Designing a minibinder against a BadM/Rrf2 family regulator

The target was a BadM/Rrf2 family transcriptional regulator from Ahrensiaceae.

Target sequence: MKTNSQLNVALHTLGHIAASAGEPMTSEQLASCAGTNPVVVRRILGVLRRADLCVSARGRSGGWTLTRGPAEITLGDIHAALAPPETEDAHTHTCKIAGRLDDRLDQALKRASRSMRQELDRTTLADLV

Starting binder sequence: SREELRRERIRLFMRLIRVFEAIGAVARDPDMSDRAARLALRRLFAEEDELIERIREVRRREQ

Backbone model:
Amino acid sequence: MKTNSQLNVALHTLGHIAASAGEPMTSEQLASCAGTNPVVVRRILGVLRRADLCVSARGRSGGWTLTRGPAEITLGDIHAALAPPETEDAHTHTCKIAGRLDDRLDQALKRASRSMRQELDRTTLADLV
Amino acid sequence: SREELRRERIRLFMRLIRVFEAIGAVARDPDMSDRAARLALRRLFAEEDELIERIREVRRREQ
């Protein structure tokens, strides 16, 4: 299954919502557009809803909409919403890699993470549509 | 054109996301040897650096 990235699904689904110009889109419509299934879509958008990036309207005619304009949502906002909280697992994982690599590779990993974050914060959902 | 540059920037960005995910996958793989992980990460870091530079170049020209 090509569900190796929550970020990829989130970007595709939110991108389609942004392109709908305020019309709600159902999990089924988004799953079809993103090439996945509605269960995955509902799970991912539920996480994004908790981060106040989207809302779902009640009822059979409801659907997902953005909480603000797509130019006001960065890919960094989306990435942060999907990232696990600073947890033991995230910290332990980073420490294990640092112990396996020399200082040069550890610094490269930290630089790569920081550089990725910077590019995410400079790109908006509006850029995707 | 400006639109063509924007599309290229987004295409490069989507590739960058995949590289970042691959870095995370290597970092989380308990079965990968230290030597294999180091080699994979070096390749992925080089690819990431290249993509970021290309993205910044396209963005500058887009403006």

All structures and outcomes here were computed predictions, with no experiment behind them.

The first round changed I to D at position 52, in the binder's second helix, and the predicted interface was less stable than that of the parent, the best design so far. I52 had rested against the target's S115 and E119, whereas the variant could not be placed reliably. Aspartate probably lost that packing and brought a negative charge too near E119.

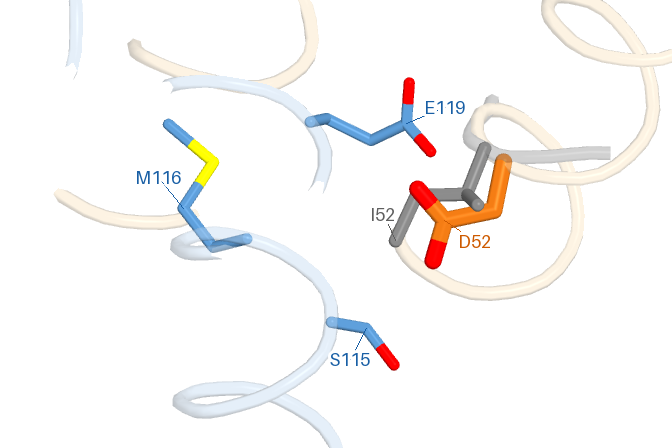
I to D at position 52, overlaid on the parent's pose, with the old side chain gray, the new one orange and target residues S115, M116 and E119 blue. Only one of the repeated predictions is pictured each time, with dashes for its possible hydrogen bonds; the description keeps to bonds found in a majority of the models.

L to F at position 16, in the first helix, produced predicted binding equivalent to the parent's. The ring kept leucine's contact with the target's M116 and also reached E119, but this brought no clear benefit, so leucine stayed.

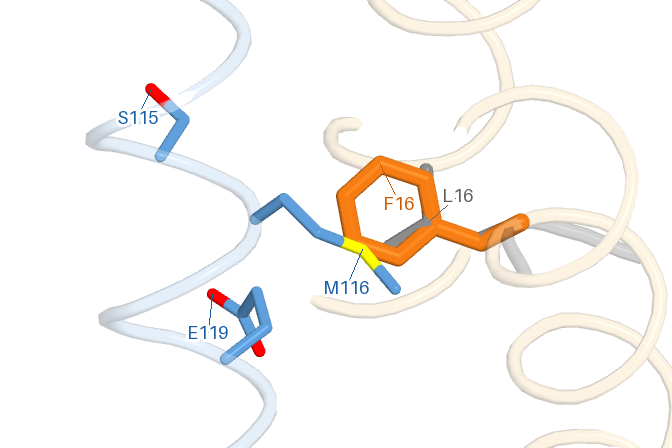
L to F at position 16, with target residues S115, M116 and E119.

A to I at position 27, in the first helix, strongly favored binding in the model and gave a new parent. Alanine had touched the target's I97; isoleucine also reached L109 and made a backbone hydrogen bond to R100. Elsewhere, the binder's F20 gained contact with target residues A112 and S113, while the binder's D49 lost its salt bridge to the target's R111. The larger side chain may have filled a hydrophobic gap in this parent.

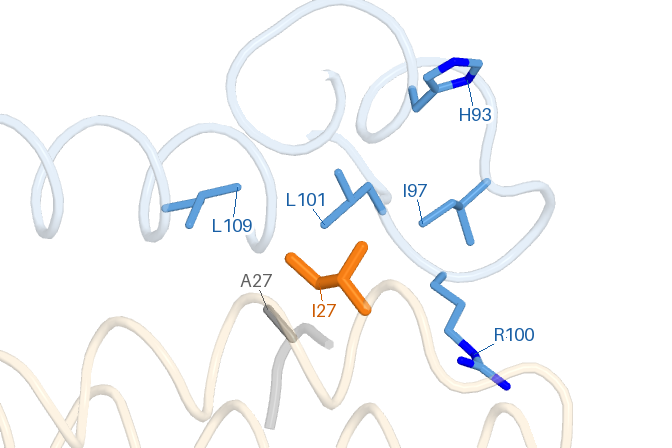
A to I at position 27, with target residues I97, R100 and L109.

After L to Q at position 41, in the second helix, the modelled interface was far less stable, and the edit was dropped. Leucine had lain against the target's L105, and the variant had no dependable pose. A polar amide was probably a poor partner for that nonpolar surface.

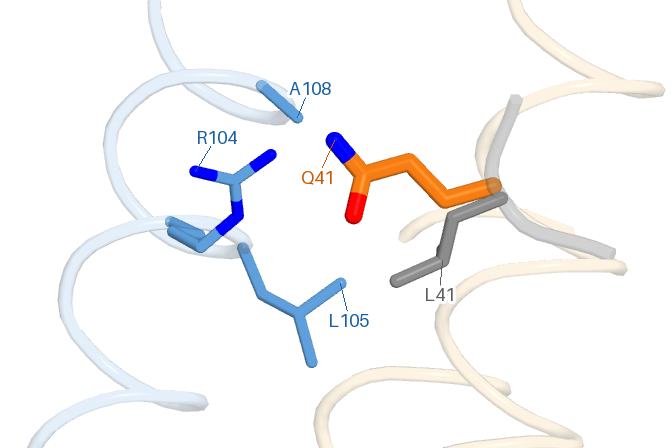
L to Q at position 41, with target residues R104, L105 and A108.

R to Y at position 56, in the second helix, produced much looser predicted binding and was discarded. Arginine had formed a salt bridge with the target's E119, despite the like charge of the target's R122 nearby. With tyrosine the binder's placement became uncertain, suggesting that the charge pair mattered or that the ring fitted poorly.

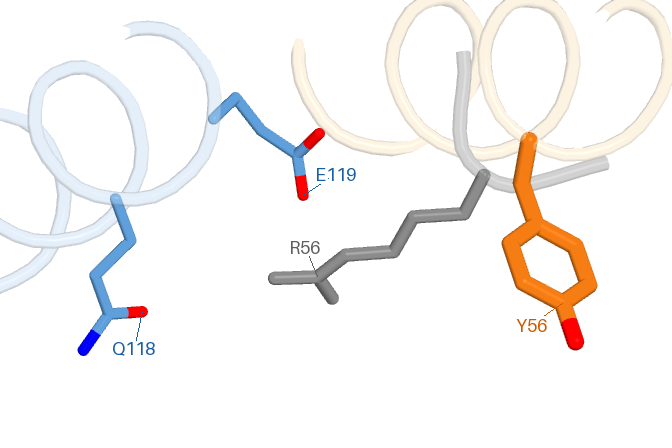
R to Y at position 56, with target residues Q118 and E119.

I to W at position 23, in the first helix, strongly disfavored predicted binding, so the parent stood. Isoleucine had only grazed the target's L109, and no convincing complex emerged with tryptophan. A light contact apparently did not mean there was room for a bulky ring.

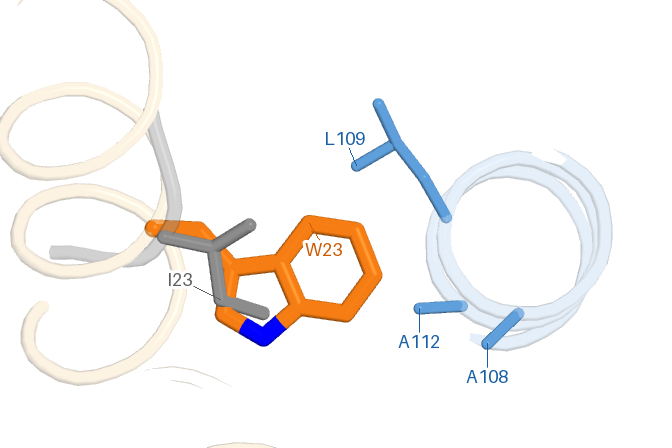
I to W at position 23, overlaid on the parent's pose, with target residues A108, L109 and A112.

The interface after I to Y at position 52 was predicted to be far less stable, and isoleucine was retained. It had contacted the target's S115 in this parent, while the tyrosine variant found no reliable arrangement. The site may have been too tight for an aromatic side chain.

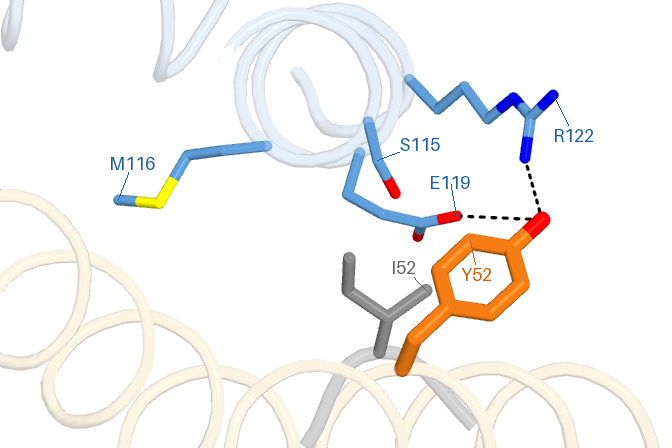
I to Y at position 52, with target residues S115, M116, E119 and R122.

F to V at position 13, in the first helix, produced much tighter predicted binding and joined I27 in the new parent. Phenylalanine had pressed against the target's L75, E119 and L120, whereas valine only brushed L75, L120 and T123. The binder's I17 also lost contact with the target's M116. These thinner contacts did not explain the gain, though removing the ring may have relieved crowding.

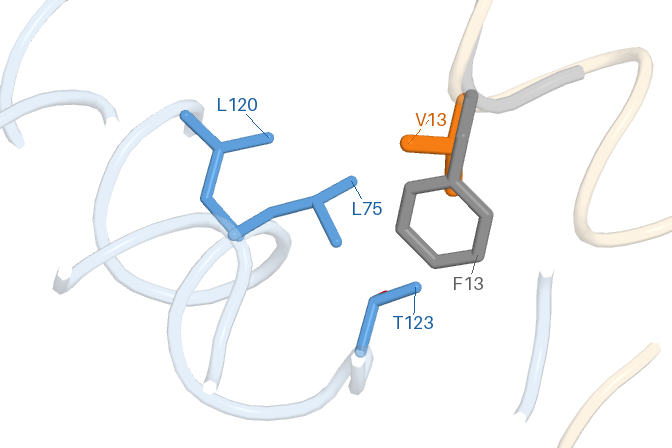
F to V at position 13, with the old binder overlaid on the new pose beside target residues L75, L120 and T123.

R to E at position 28, in the first helix, had a neutral influence on predicted binding and was not kept. Its contact moved from the target's M1 to H93, and the binder's E21 gained a hydrogen bond to the target's S5. Either charge seemed acceptable here.

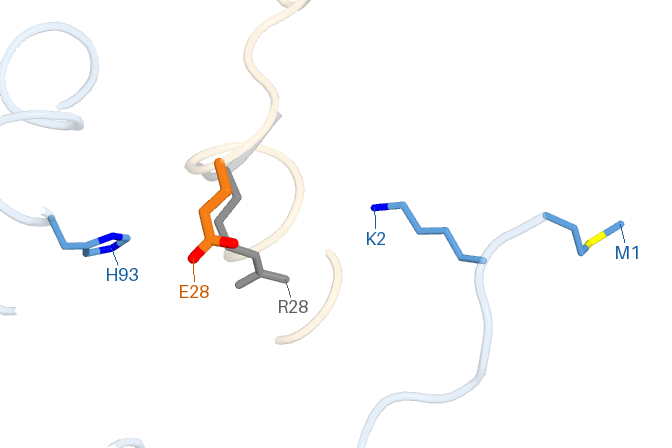
R to E at position 28, with target residues M1, K2 and H93.

With V to E at position 26, in the first helix, the modelled interface was about as stable as before, and valine stayed. Its backbone hydrogen bond to the target's R100 gave way to a glancing contact, and the binder's D34 lost its salt bridge to that arginine. Neither interaction appeared indispensable.

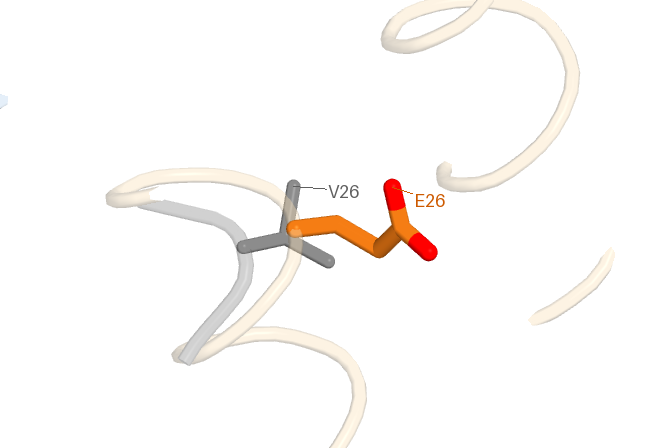
V to E at position 26, with no target residue near enough to draw.

E to Y at position 21, in the first helix, gave computed binding comparable to the parent's and was set aside. Glutamate had touched the target's N4; tyrosine added T3, L7 and a hydrogen bond to H79. Meanwhile the binder's I27 lost contact with the target's L109. A wider local footprint did not amount to a better interface.

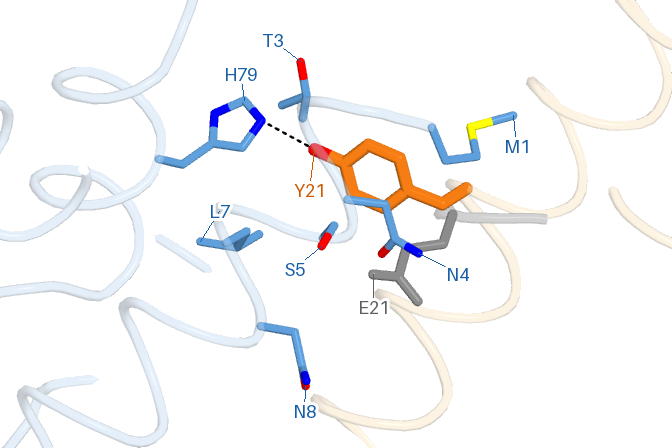
E to Y at position 21, with target residues T3, N4, L7 and H79.

I to V at position 52 neither favored nor disfavored predicted binding, leaving the parent in place. Isoleucine had met the target's S115 and E119, and valine kept only S115. Together with the aspartate and tyrosine rounds, this suggested a preference for a compact, nonpolar side chain.

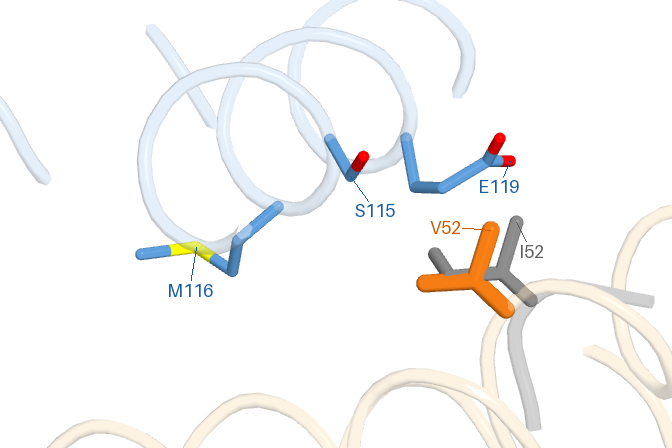
I to V at position 52, with target residues S115, M116 and E119.

After E to R at position 50, in the second helix, the interface was expected to be about as stable, and the edit was not adopted. Neither residue held a steady contact with the target, which probably explained the tolerance. Elsewhere, new hydrogen bonds reached the target's S5 and G99, while the binder's I27 parted from the target's L109.

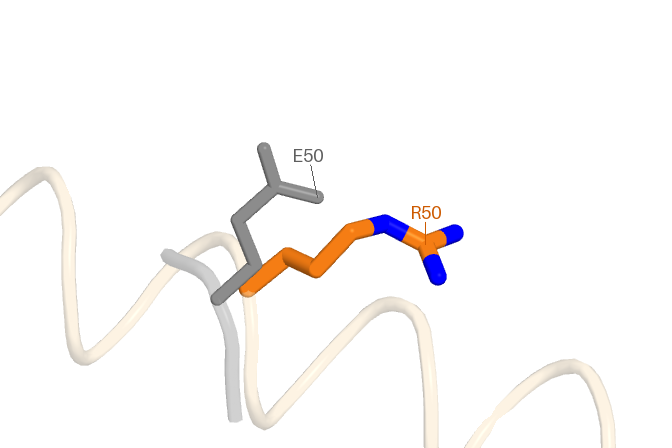
E to R at position 50, with no target residue near enough to draw.

R to E at position 18, in the first helix, produced equivalent predicted binding, so arginine remained. It had made no lasting contact, while glutamate touched the target's M1. A contact with the very end of a chain may have been worth little.

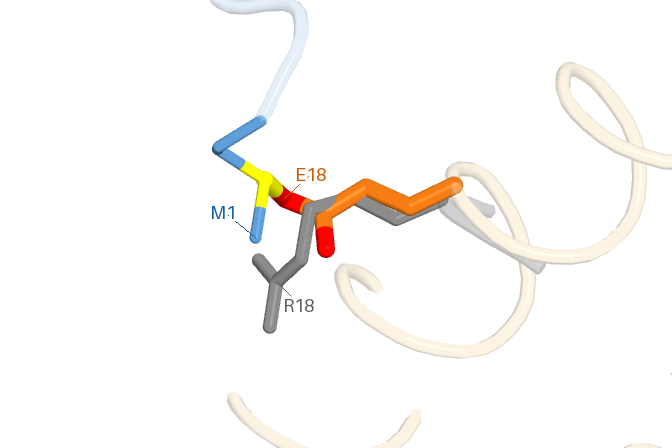
R to E at position 18, with target residue M1.

I to A at position 27, restoring the starting residue, had a neutral influence on modelled binding, and the parent kept isoleucine. Alanine retained the target's I97 but lost L109 and the backbone hydrogen bond to R100. The contacts did not explain why undoing a large gain cost so little. The binder now carried V13, so the value of isoleucine may have depended on the rest of the sequence.

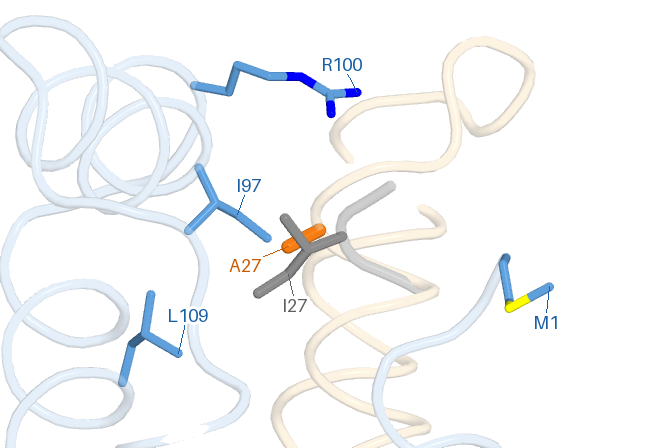
I to A at position 27, with target residues I97, R100 and L109.

The predicted interface after E to T at position 21 was about as stable as the parent's, and glutamate stayed. Both residues touched the target's N4, although with threonine the binder's I27 no longer reached the target's L109. As in the round that put tyrosine here, the position appeared permissive.

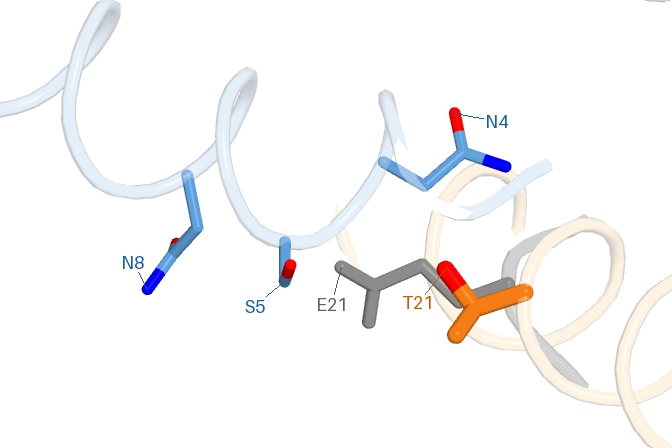
E to T at position 21, with target residues N4, S5 and N8.

V to I at position 13 produced much the same predicted binding and was not carried forward. Valine had skimmed the target's L75, L120 and T123, whereas isoleucine leaned on E119, and the binder's I27 again lost the target's L109. The site seemed to accept either branched aliphatic residue better than phenylalanine.

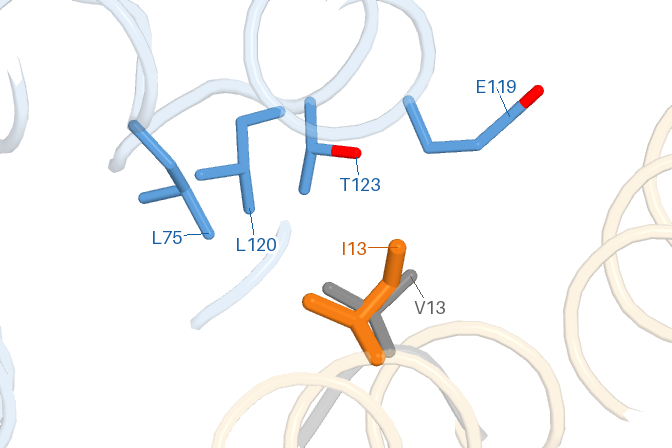
V to I at position 13, with target residues L75, E119, L120 and T123.

The best design overall combined F to V at position 13 with A to I at position 27. Its interface was modelled with confidence, and its predicted binding was far better than the starting design's.

Final binder sequence: SREELRRERIRLVMRLIRVFEAIGAVIRDPDMSDRAARLALRRLFAEEDELIERIREVRRREQ

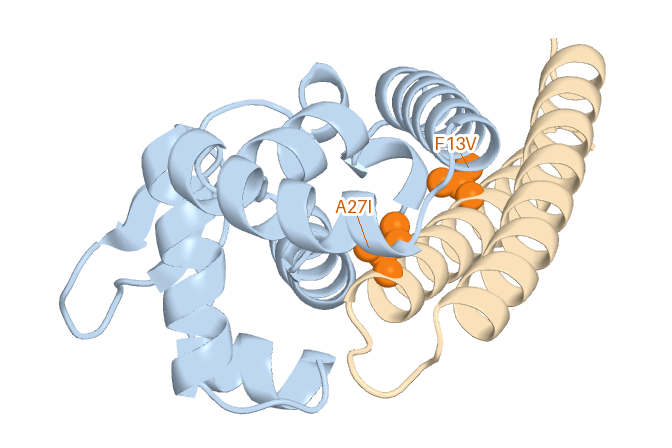
The whole final complex, with the target pale blue, the binder pale orange and the edited side chains V13 and I27 as orange spheres.

Taken together, the predictions favored a binder that covered the target's hydrophobic helical surfaces without crowding them. On the first helix, I10, L16, I17 and F20 covered target residues including L128, M116 and L120. On the second, F45 lay along the target's L105, A108, L109 and A112. Polar contacts flanked these patches: the binder's R56 and R59 paired with the target's E119, its R6 and R9 engaged the target's D127, and its backbone around the loop held the target's R100. Most of these binder positions were never edited, so their importance was inferred from contacts alone.

Among the edited positions, the predictions favored valine or isoleucine at 13 and 52, nonpolar leucine at 41 and positively charged arginine at 56. Isoleucine at 27 helped greatly alongside F13, but alanine did about as well alongside V13. Positions 16, 18, 21, 26, 28 and 50 tolerated the edits tried without improving. The choices to avoid were bulky aromatics at 13, 23 and 52, a negative charge at 52, a polar amide at 41 and tyrosine in place of the salt-bridging arginine at 56.